# Mutating a nanobody against a Thermoproteota proteasome assembly chaperone

The starting design is a nanobody that sits with its CDR2 and CDR3 loops against helices and nearby loops of its target, a proteasome assembly chaperone family protein from Thermoproteota. The structures and binding effects described here may be plausible, but all are computed, not measured.

Target sequence: MSYRPIYEEEYDGLVYLEYKQVRVEKPSFMILGLPDAGLVGVIASTHLVRTLGMEEYGGIDSPKLMPPIAVINKGAPRPPLRLFHKDNIIVLVAETAIPPAAINTLSEFIIEYARRMSIDYLVSIVGLAAPNRLEIEKPSVYWLASSDEAKSLAEKLGVKMMNDGYLVGPYALVLKEAVRKRVNNLILLAEAFMDFPDPEAAAAVLQVLSKAIGKEVDVKKLLEEAEMIRLRMKELMKQTRQALSEMRRGYEYQPPLLYT

Starting nanobody: QVQLVESGGGLVQAGGSLRLSCAASGYTSSLKIMGWFRQAPGKEREGVAAMFLLSGGTLYADSVKGRFTISRDKGKNTVYLQMDSLKPEDTATYYCAATTSSSLASGFSHWGQGTQVTVSS

In silico complex, binder last:
Amino acid sequence: MSYRPIYEEEYDGLVYLEYKQVRVEKPSFMILGLPDAGLVGVIASTHLVRTLGMEEYGGIDSPKLMPPIAVINKGAPRPPLRLFHKDNIIVLVAETAIPPAAINTLSEFIIEYARRMSIDYLVSIVGLAAPNRLEIEKPSVYWLASSDEAKSLAEKLGVKMMNDGYLVGPYALVLKEAVRKRVNNLILLAEAFMDFPDPEAAAAVLQVLSKAIGKEVDVKKLLEEAEMIRLRMKELMKQTRQALSEMRRGYEYQPPLLYT
Amino acid sequence: QVQLVESGGGLVQAGGSLRLSCAASGYTSSLKIMGWFRQAPGKEREGVAAMFLLSGGTLYADSVKGRFTISRDKGKNTVYLQMDSLKPEDTATYYCAATTSSSLASGFSHWGQGTQVTVSS
């Protein structure tokens, strides 16, 4: 595999890198695995990449906005945000917490990239913090959509819409930008622990995502390895909690002051 | 076959402390997660705390965070719940639970008989 990118681009302090050119088949999906409650997105997207045998083709870094971290993969340095592709699917996986200073520009770039690549559906995988999570054996999955097209896809999945509440963090900004820029963003939210890695919530979302993308995703191994995943994700969970703690302050289970 | 026996319940004044024990016996080498649940009369059973035995991770219900501590005697099959700053709202039957699954998706398969905790005001 090449150490040197064949293409680089600066976007408002971010550096987008490609190691090889990819052709995304239709209908195209881009899956976001950004760190959030329970690391549901990171856990689900990492499992998806491995299960589908996806190939890394690029990534996103920022000398100005990201910590000085290199991900070492089989002896090769990789950026903290990694891009994988197979057939009609792209997955963005974060290896580090997203610093607050990077959230706005990263969210804008993700939407610009989805538009540039003519992505049909941008899918966010989010943990929905549940105070009663210990009592929940099977986490429920909910959806939000940026558009009628994304809503139409969601309605085929047999899960409920999230009616009222707050969404906080990078996925919130992605959703808001998707609405403004007319990108079909489907958000799948699983009930999850706030500050503890939640492979069970990730498994629940993957089963719904499997229907959305029309590809089988076996979650048995994910559930068997749940404790090893928690060990591996421990530091990322701590960093994510620190990065997001001030923004969250209990909003995610509160109704808005005005709602219909 | 796994058997769970709770002990350490009783009557205590508000603001006091109590320590619950859960002794596991039988085929215990396969246990992966142990936890504490409680049920007050007329209410649904609720989760209190859990311990992931391999990873060492611990979880708490929001209502008990900072007041309750789950711990384990390494080398024994006993899990403890230290309950400090007790409130009348903590009055319930407390159950120990365990599972051989490495995930919460299967739920808890083994339950103790429960021990009563009563917190007087």

Numbering is sequential along each chain, not by an antibody scheme. The nanobody ends at residue 121, so any higher number belongs to the target.

In CDR2, Phe52 lies against the target's Phe196 and Arg230, and Leu59 against Phe193 and Phe196. The backbones of Leu54 and Ser55 hydrogen-bond to Glu227. In CDR3, residues 102 to 104 meet the target's Phe193, Glu200, Leu223 and Glu224. The framework reaches Glu135 through a backbone hydrogen bond from Gly47, with the like-charged Glu46 close by.

Each round mutates the reference, meaning the best design so far, and is judged against it.

## Round 1: A105L

What happens when CDR3's Ala105, which only grazes the target's Glu137, Glu200 and Leu223, becomes leucine?

The variant scores far below the starting design, which remains the reference. No reliable pose emerges, so there are no new contacts to inspect. Leucine may need more room than this spot offers.

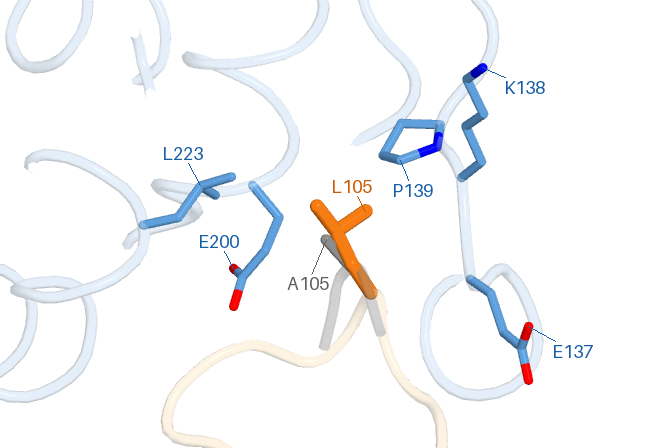
A105L near Glu137, Glu200 and Leu223, with the old side chain gray, the new one orange and target residues blue. Throughout, dashed lines are the polar contacts of just the one model drawn; the text goes by what most predictions agree on, which may be fewer bonds.

## Round 2: L59A

Leu59 in CDR2 rests on the target's Phe193 and Phe196. What does trimming it to alanine do?

Predicted binding is about the same, and the reference stays. Alanine still reaches Phe193 but loses Phe196, suggesting that this second hydrophobic contact contributes little.

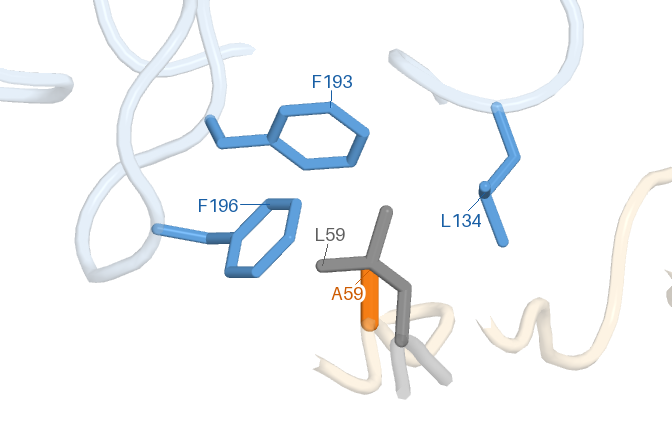
L59A with the target's Leu134, Phe193 and Phe196.

## Round 3: T58I

Thr58 in CDR2 just brushes the target's Phe196. How does isoleucine fare there?

The variant is predicted to bind much more tightly, and T58I is carried forward. Isoleucine itself hardly touches Phe196 either. Elsewhere, Phe52 gains contact with Glu227, and Ser55 meets Arg230 and forms a backbone hydrogen bond to Lys234, while Ser102 loses its bond to the backbone of Leu223. The benefit seems indirect: isoleucine keeps threonine's branched shape without the hydroxyl and may seat CDR2 differently.

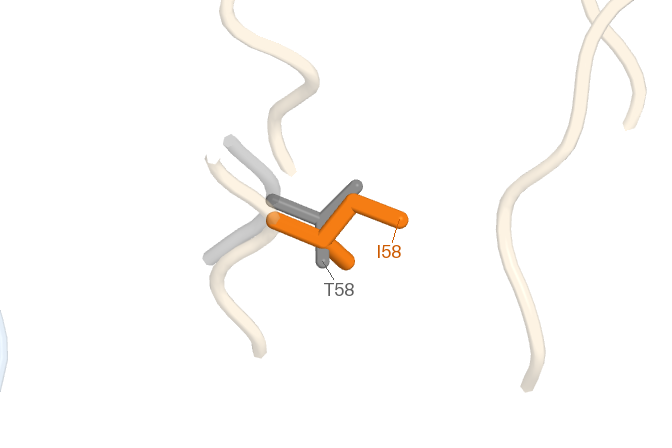
T58I, with no target residue close enough to be drawn.

## Round 4: A105L

With T58I in place, Ala105 lies against the target's Leu223. What does leucine do in this setting?

It scores below the reference and is dropped. This time there is a pose, in which leucine contacts both Glu200 and Leu223, while Ser102 loses touch with Glu227. Both attempts fit the idea that extra bulk here crowds CDR3.

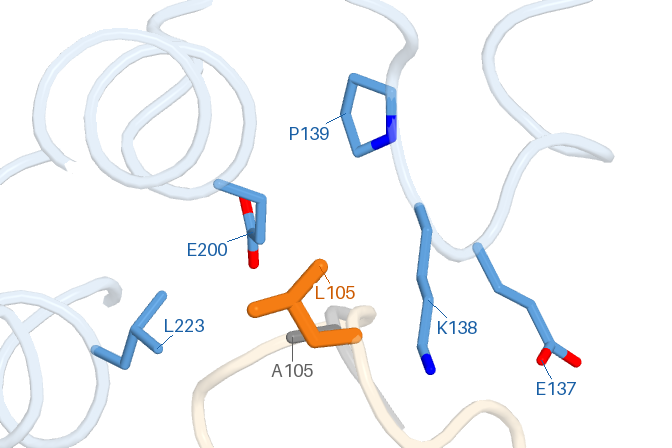
A105L with the target's Glu137, Glu200 and Leu223.

## Round 5: F52S

The ring of Phe52 in CDR2 now spans the target's Phe196, Glu227 and Arg230. What if a small, polar serine replaces it?

The design is predicted to bind more weakly, so phenylalanine stays. Serine keeps Phe196 and hydrogen-bonds to Glu227, but no longer reaches Arg230. Leu54 and Ser55 lose their hydrogen bonds to Glu227, and gains elsewhere, including a bond from Ser103 to Glu200, apparently do not compensate. The ring probably both fills space and supports the neighboring loop.

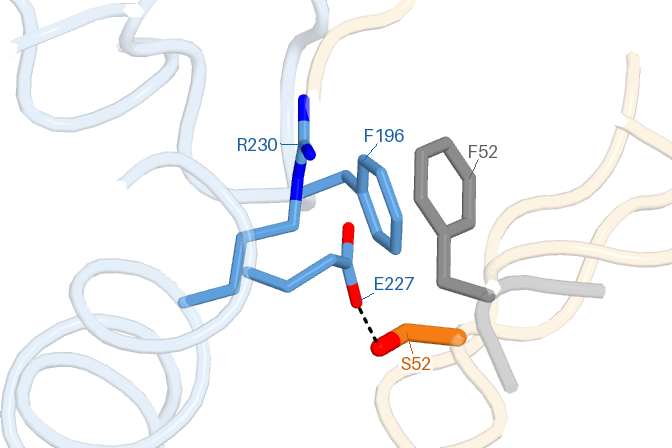
F52S with the target's Phe196, Glu227 and Arg230.

## Round 6: S103N

Ser103 in CDR3 sits against the target's Glu200 and Leu223. How does asparagine compare?

It scores above the reference, which becomes T58I+S103N. Asparagine keeps both contacts and adds a hydrogen bond to the backbone of Leu223. Its longer amide side chain plausibly reaches a partner that serine cannot. Meanwhile, Ser55 trades Arg230 and Leu231 for packing against Glu227, and Ser102 loses contact with that glutamate.

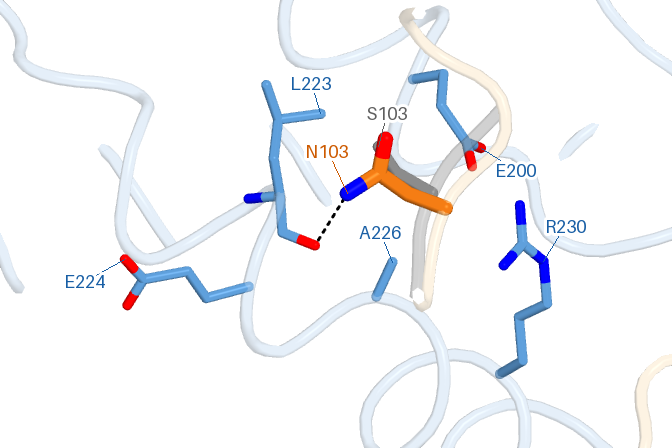
S103N with the target's Glu200, Leu223, Glu224, Ala226 and Arg230.

## Round 7: L54F

Leu54 in CDR2 leans on the target's Glu227 and hydrogen-bonds to it through the backbone. What follows from making it phenylalanine?

Predicted binding hardly moves, and the mutation is not kept. The ring contacts Glu227 and Met228, and Ser55 regains Leu231, but the backbone bond from position 54 is absent. These changes may offset one another, or each may matter little.

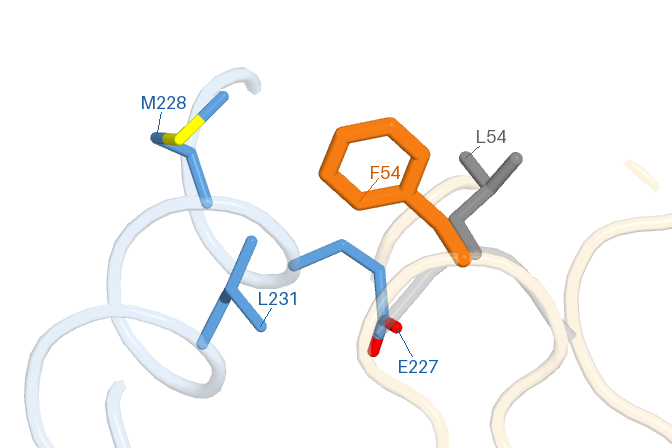
L54F with the target's Glu227, Met228 and Leu231.

## Round 8: F52M

What is the effect of putting methionine in place of Phe52, against the target's Phe196, Glu227 and Arg230?

The variant scores far below the reference and is discarded. The complex cannot be modelled with confidence. Methionine is hydrophobic but flexible, so the result suggests that this site depends on the flat, rigid shape of a ring as well as on nonpolar character.

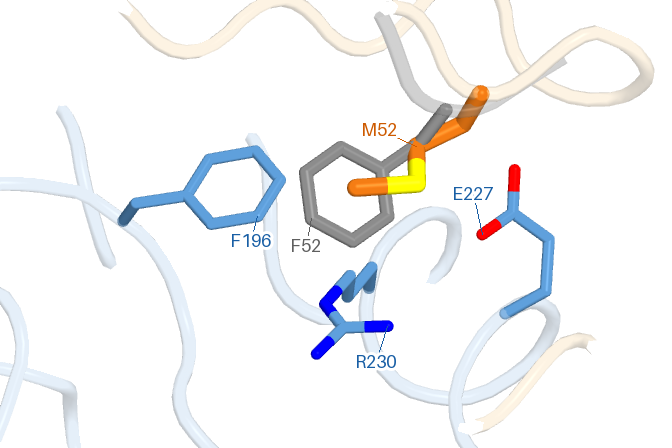
F52M with the target's Phe196, Glu227 and Arg230.

## Round 9: L53D

Leu53 in CDR2 makes only glancing contact with the target's Glu227. What does an acidic aspartate do there?

This design is predicted to bind more tightly, making L53D+T58I+S103N the reference. Aspartate stays just as marginal to Glu227. The framework's Phe37 gains contact with Glu135, and Ser102 loses its bond to the backbone of Glu224. The contacts do not explain the gain, though a polar residue may suit this part of the loop better than leucine.

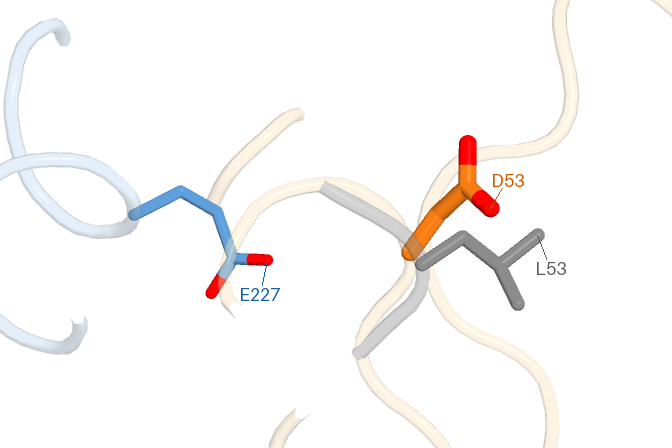
L53D with the target's Glu227.

## Round 10: G57N

Gly57 in CDR2 scarcely meets the target's Phe196. What comes of giving it an asparagine side chain?

Weaker binding is predicted, and glycine is retained. Asparagine rests on Phe196 and Lys234 and hydrogen-bonds to the lysine. Ser102 recovers its bond to Glu224, while Leu54 loses its backbone bond to Glu227. Since L54F lacks that same bond without penalty, its loss is an incomplete explanation. The loop may need glycine's backbone freedom more than it needs added contacts.

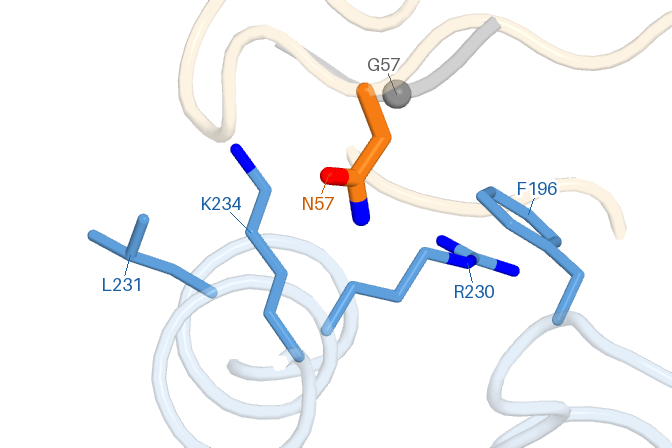
G57N with the target's Phe196, Arg230, Leu231 and Lys234.

## Round 11: F52K

Phe52 lies against the target's aromatic Phe196, acidic Glu227 and basic Arg230. How does a positively charged lysine fare among them?

It falls far below the reference, which is unchanged. No trustworthy pose is found. Lysine could in principle pair with Glu227, but it also brings like charge near Arg230 and, like methionine, probably cannot replace the ring's packing.

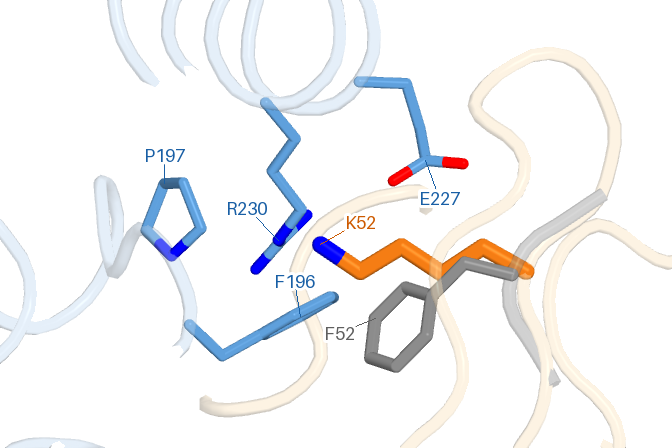
F52K laid onto the earlier design's pose, with the target's Phe196, Pro197, Glu227 and Arg230.

## Round 12: S106K

Ser106 in CDR3 sits at the fringe of the target's Glu137. What does lysine make of this position?

The variant scores level with the reference and is set aside. Lysine also only grazes Glu137, forming no salt bridge. Leu104 gains contact with Phe193, and Phe37 loses Glu135. The side chain probably remains mostly in solvent, where a nearby opposite charge offers little.

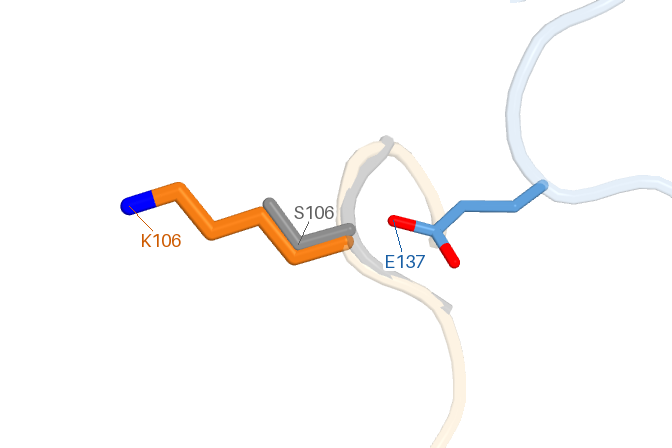
S106K with the target's Glu137.

## Round 13: L54G

Leu54 meets the target's Glu227 with both side chain and backbone. What happens when glycine removes the side chain?

Predicted binding is essentially unchanged, and leucine stays. Glycine gives up the packing but keeps the backbone hydrogen bond. Together with L54F, this suggests that side-chain size matters little here.

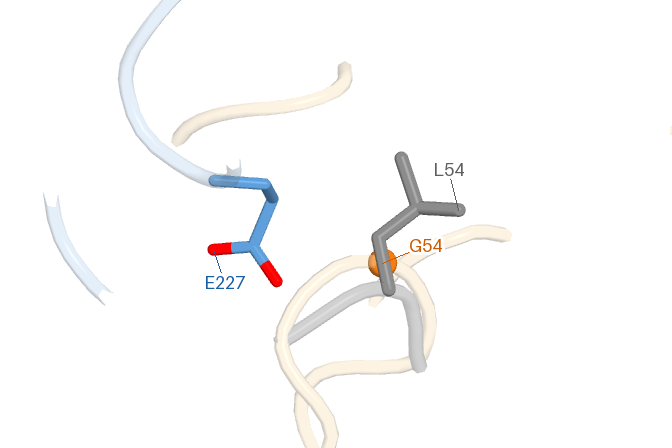
L54G with the target's Glu227.

## Round 14: F52D

What does a negatively charged aspartate do in place of Phe52, where the ring meets the target's Phe196, Glu227 and Arg230?

The design scores far below the reference and is not adopted. It yields no dependable pose. Aspartate might pair with Arg230, but it is short and puts like charge near Glu227. The common cost of all four replacements is probably the missing ring, although the contacts do not show why serine alone retains a pose.

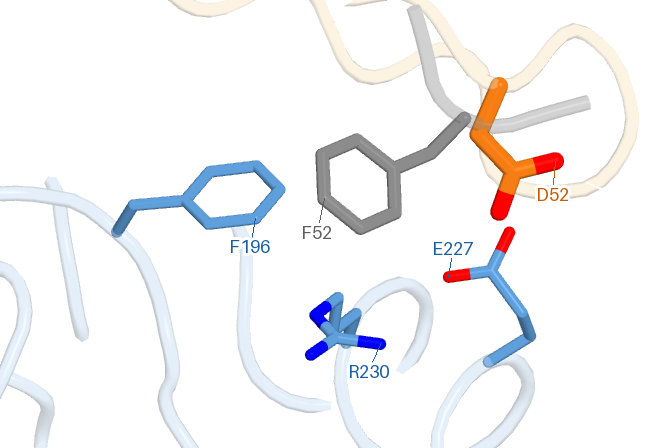
F52D laid onto the earlier design's pose, with the target's Phe196, Glu227 and Arg230.

## Round 15: D53H

Asp53 lies just within reach of the target's Glu227. How does histidine compare?

The two score about equally, so aspartate remains. Histidine is similarly peripheral, and Phe37 loses its contact with Glu135. Neither that contact nor the negative charge therefore seems essential to the gain in round 9. Replacing leucine with something polar may be what counts.

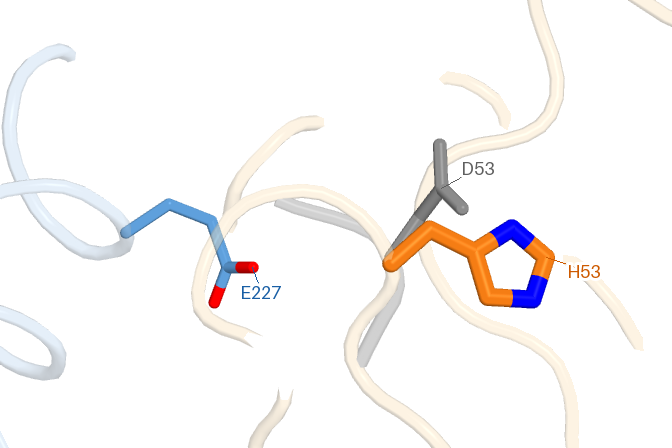
D53H with the target's Glu227.

## Round 16: L59F

Leu59 still rests on the target's Phe193 and Phe196. What does a ring of its own do?

No appreciable change in binding is predicted, and the reference holds. Phenylalanine keeps both contacts and adds Leu134. With alanine also neutral earlier, this hydrophobic patch appears to accept various sizes without rewarding more coverage.

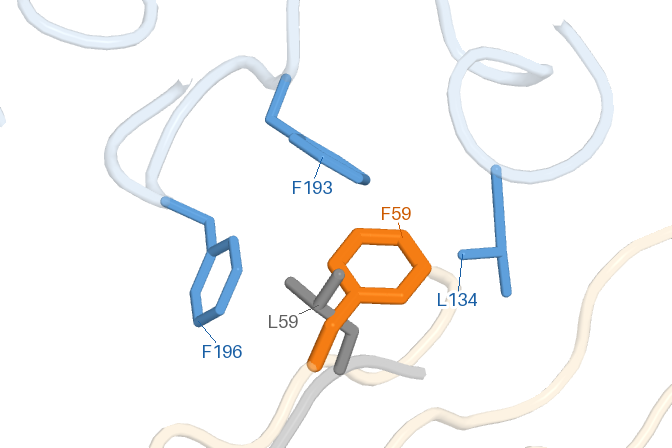
L59F with the target's Leu134, Phe193 and Phe196.

## Round 17: S106H

Ser106 only skims the target's Glu137. What changes with histidine?

The variant scores on a par with the reference and is not taken up. Histidine remains at the edge of Glu137, with no contacts gained or lost elsewhere. Like lysine, it seems too peripheral to matter.

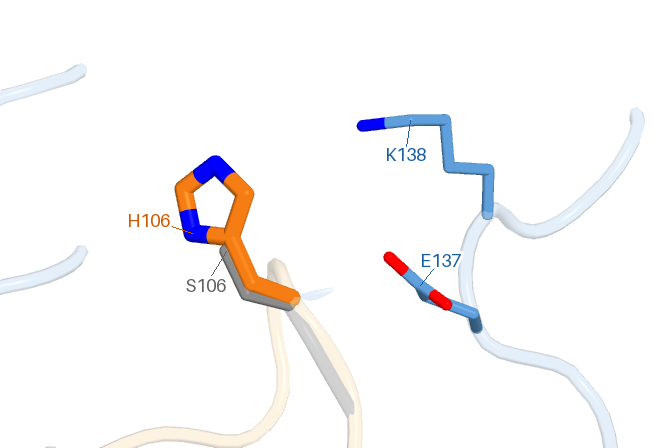
S106H with the target's Glu137 and Lys138.

## L53D+T58I+S103N

The best design carries these three mutations. It has a confidently modelled interface and is predicted to bind much more tightly than the starting nanobody.

Final sequence: QVQLVESGGGLVQAGGSLRLSCAASGYTSSLKIMGWFRQAPGKEREGVAAMFDLSGGILYADSVKGRFTISRDKGKNTVYLQMDSLKPEDTATYYCAATTSSNLASGFSHWGQGTQVTVSS

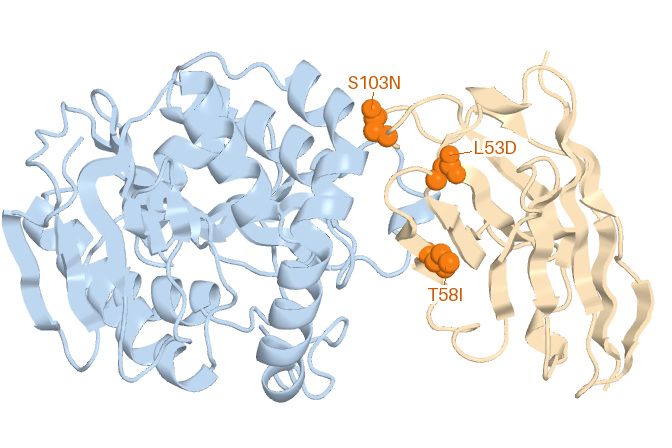
The whole final complex, with the target pale blue, the nanobody pale orange and the side chains that differ from the start as orange spheres.

## What this target wants from a binder

The predictions favor an aromatic ring at nanobody position 52, against the target's Phe196, Glu227 and Arg230. Around it, Leu54 and Ser55 hydrogen-bond to Glu227, and Leu59 covers Phe193 and Phe196. In CDR3 they favor asparagine at 103, bonding to the backbone of Leu223, and a small alanine at 105, while Leu104 holds Glu200. The framework's Phe37 and Gly47, with CDR2's Ala50, complete the interface at Leu134 and Glu135, though these and positions 55 and 104 are untested.

Residues that hardly touch the target also count: the predictions prefer isoleucine at 58, a polar residue such as aspartate or histidine at 53, and glycine at 57. Positions 54, 59 and 106 tolerate the replacements tried but gain nothing from them.

The changes to avoid, by these predictions, are non-aromatic side chains at 52, leucine at 105 and asparagine at 57. Extra contacts alone are a poor guide here, and the likelier priority is keeping both loops well seated.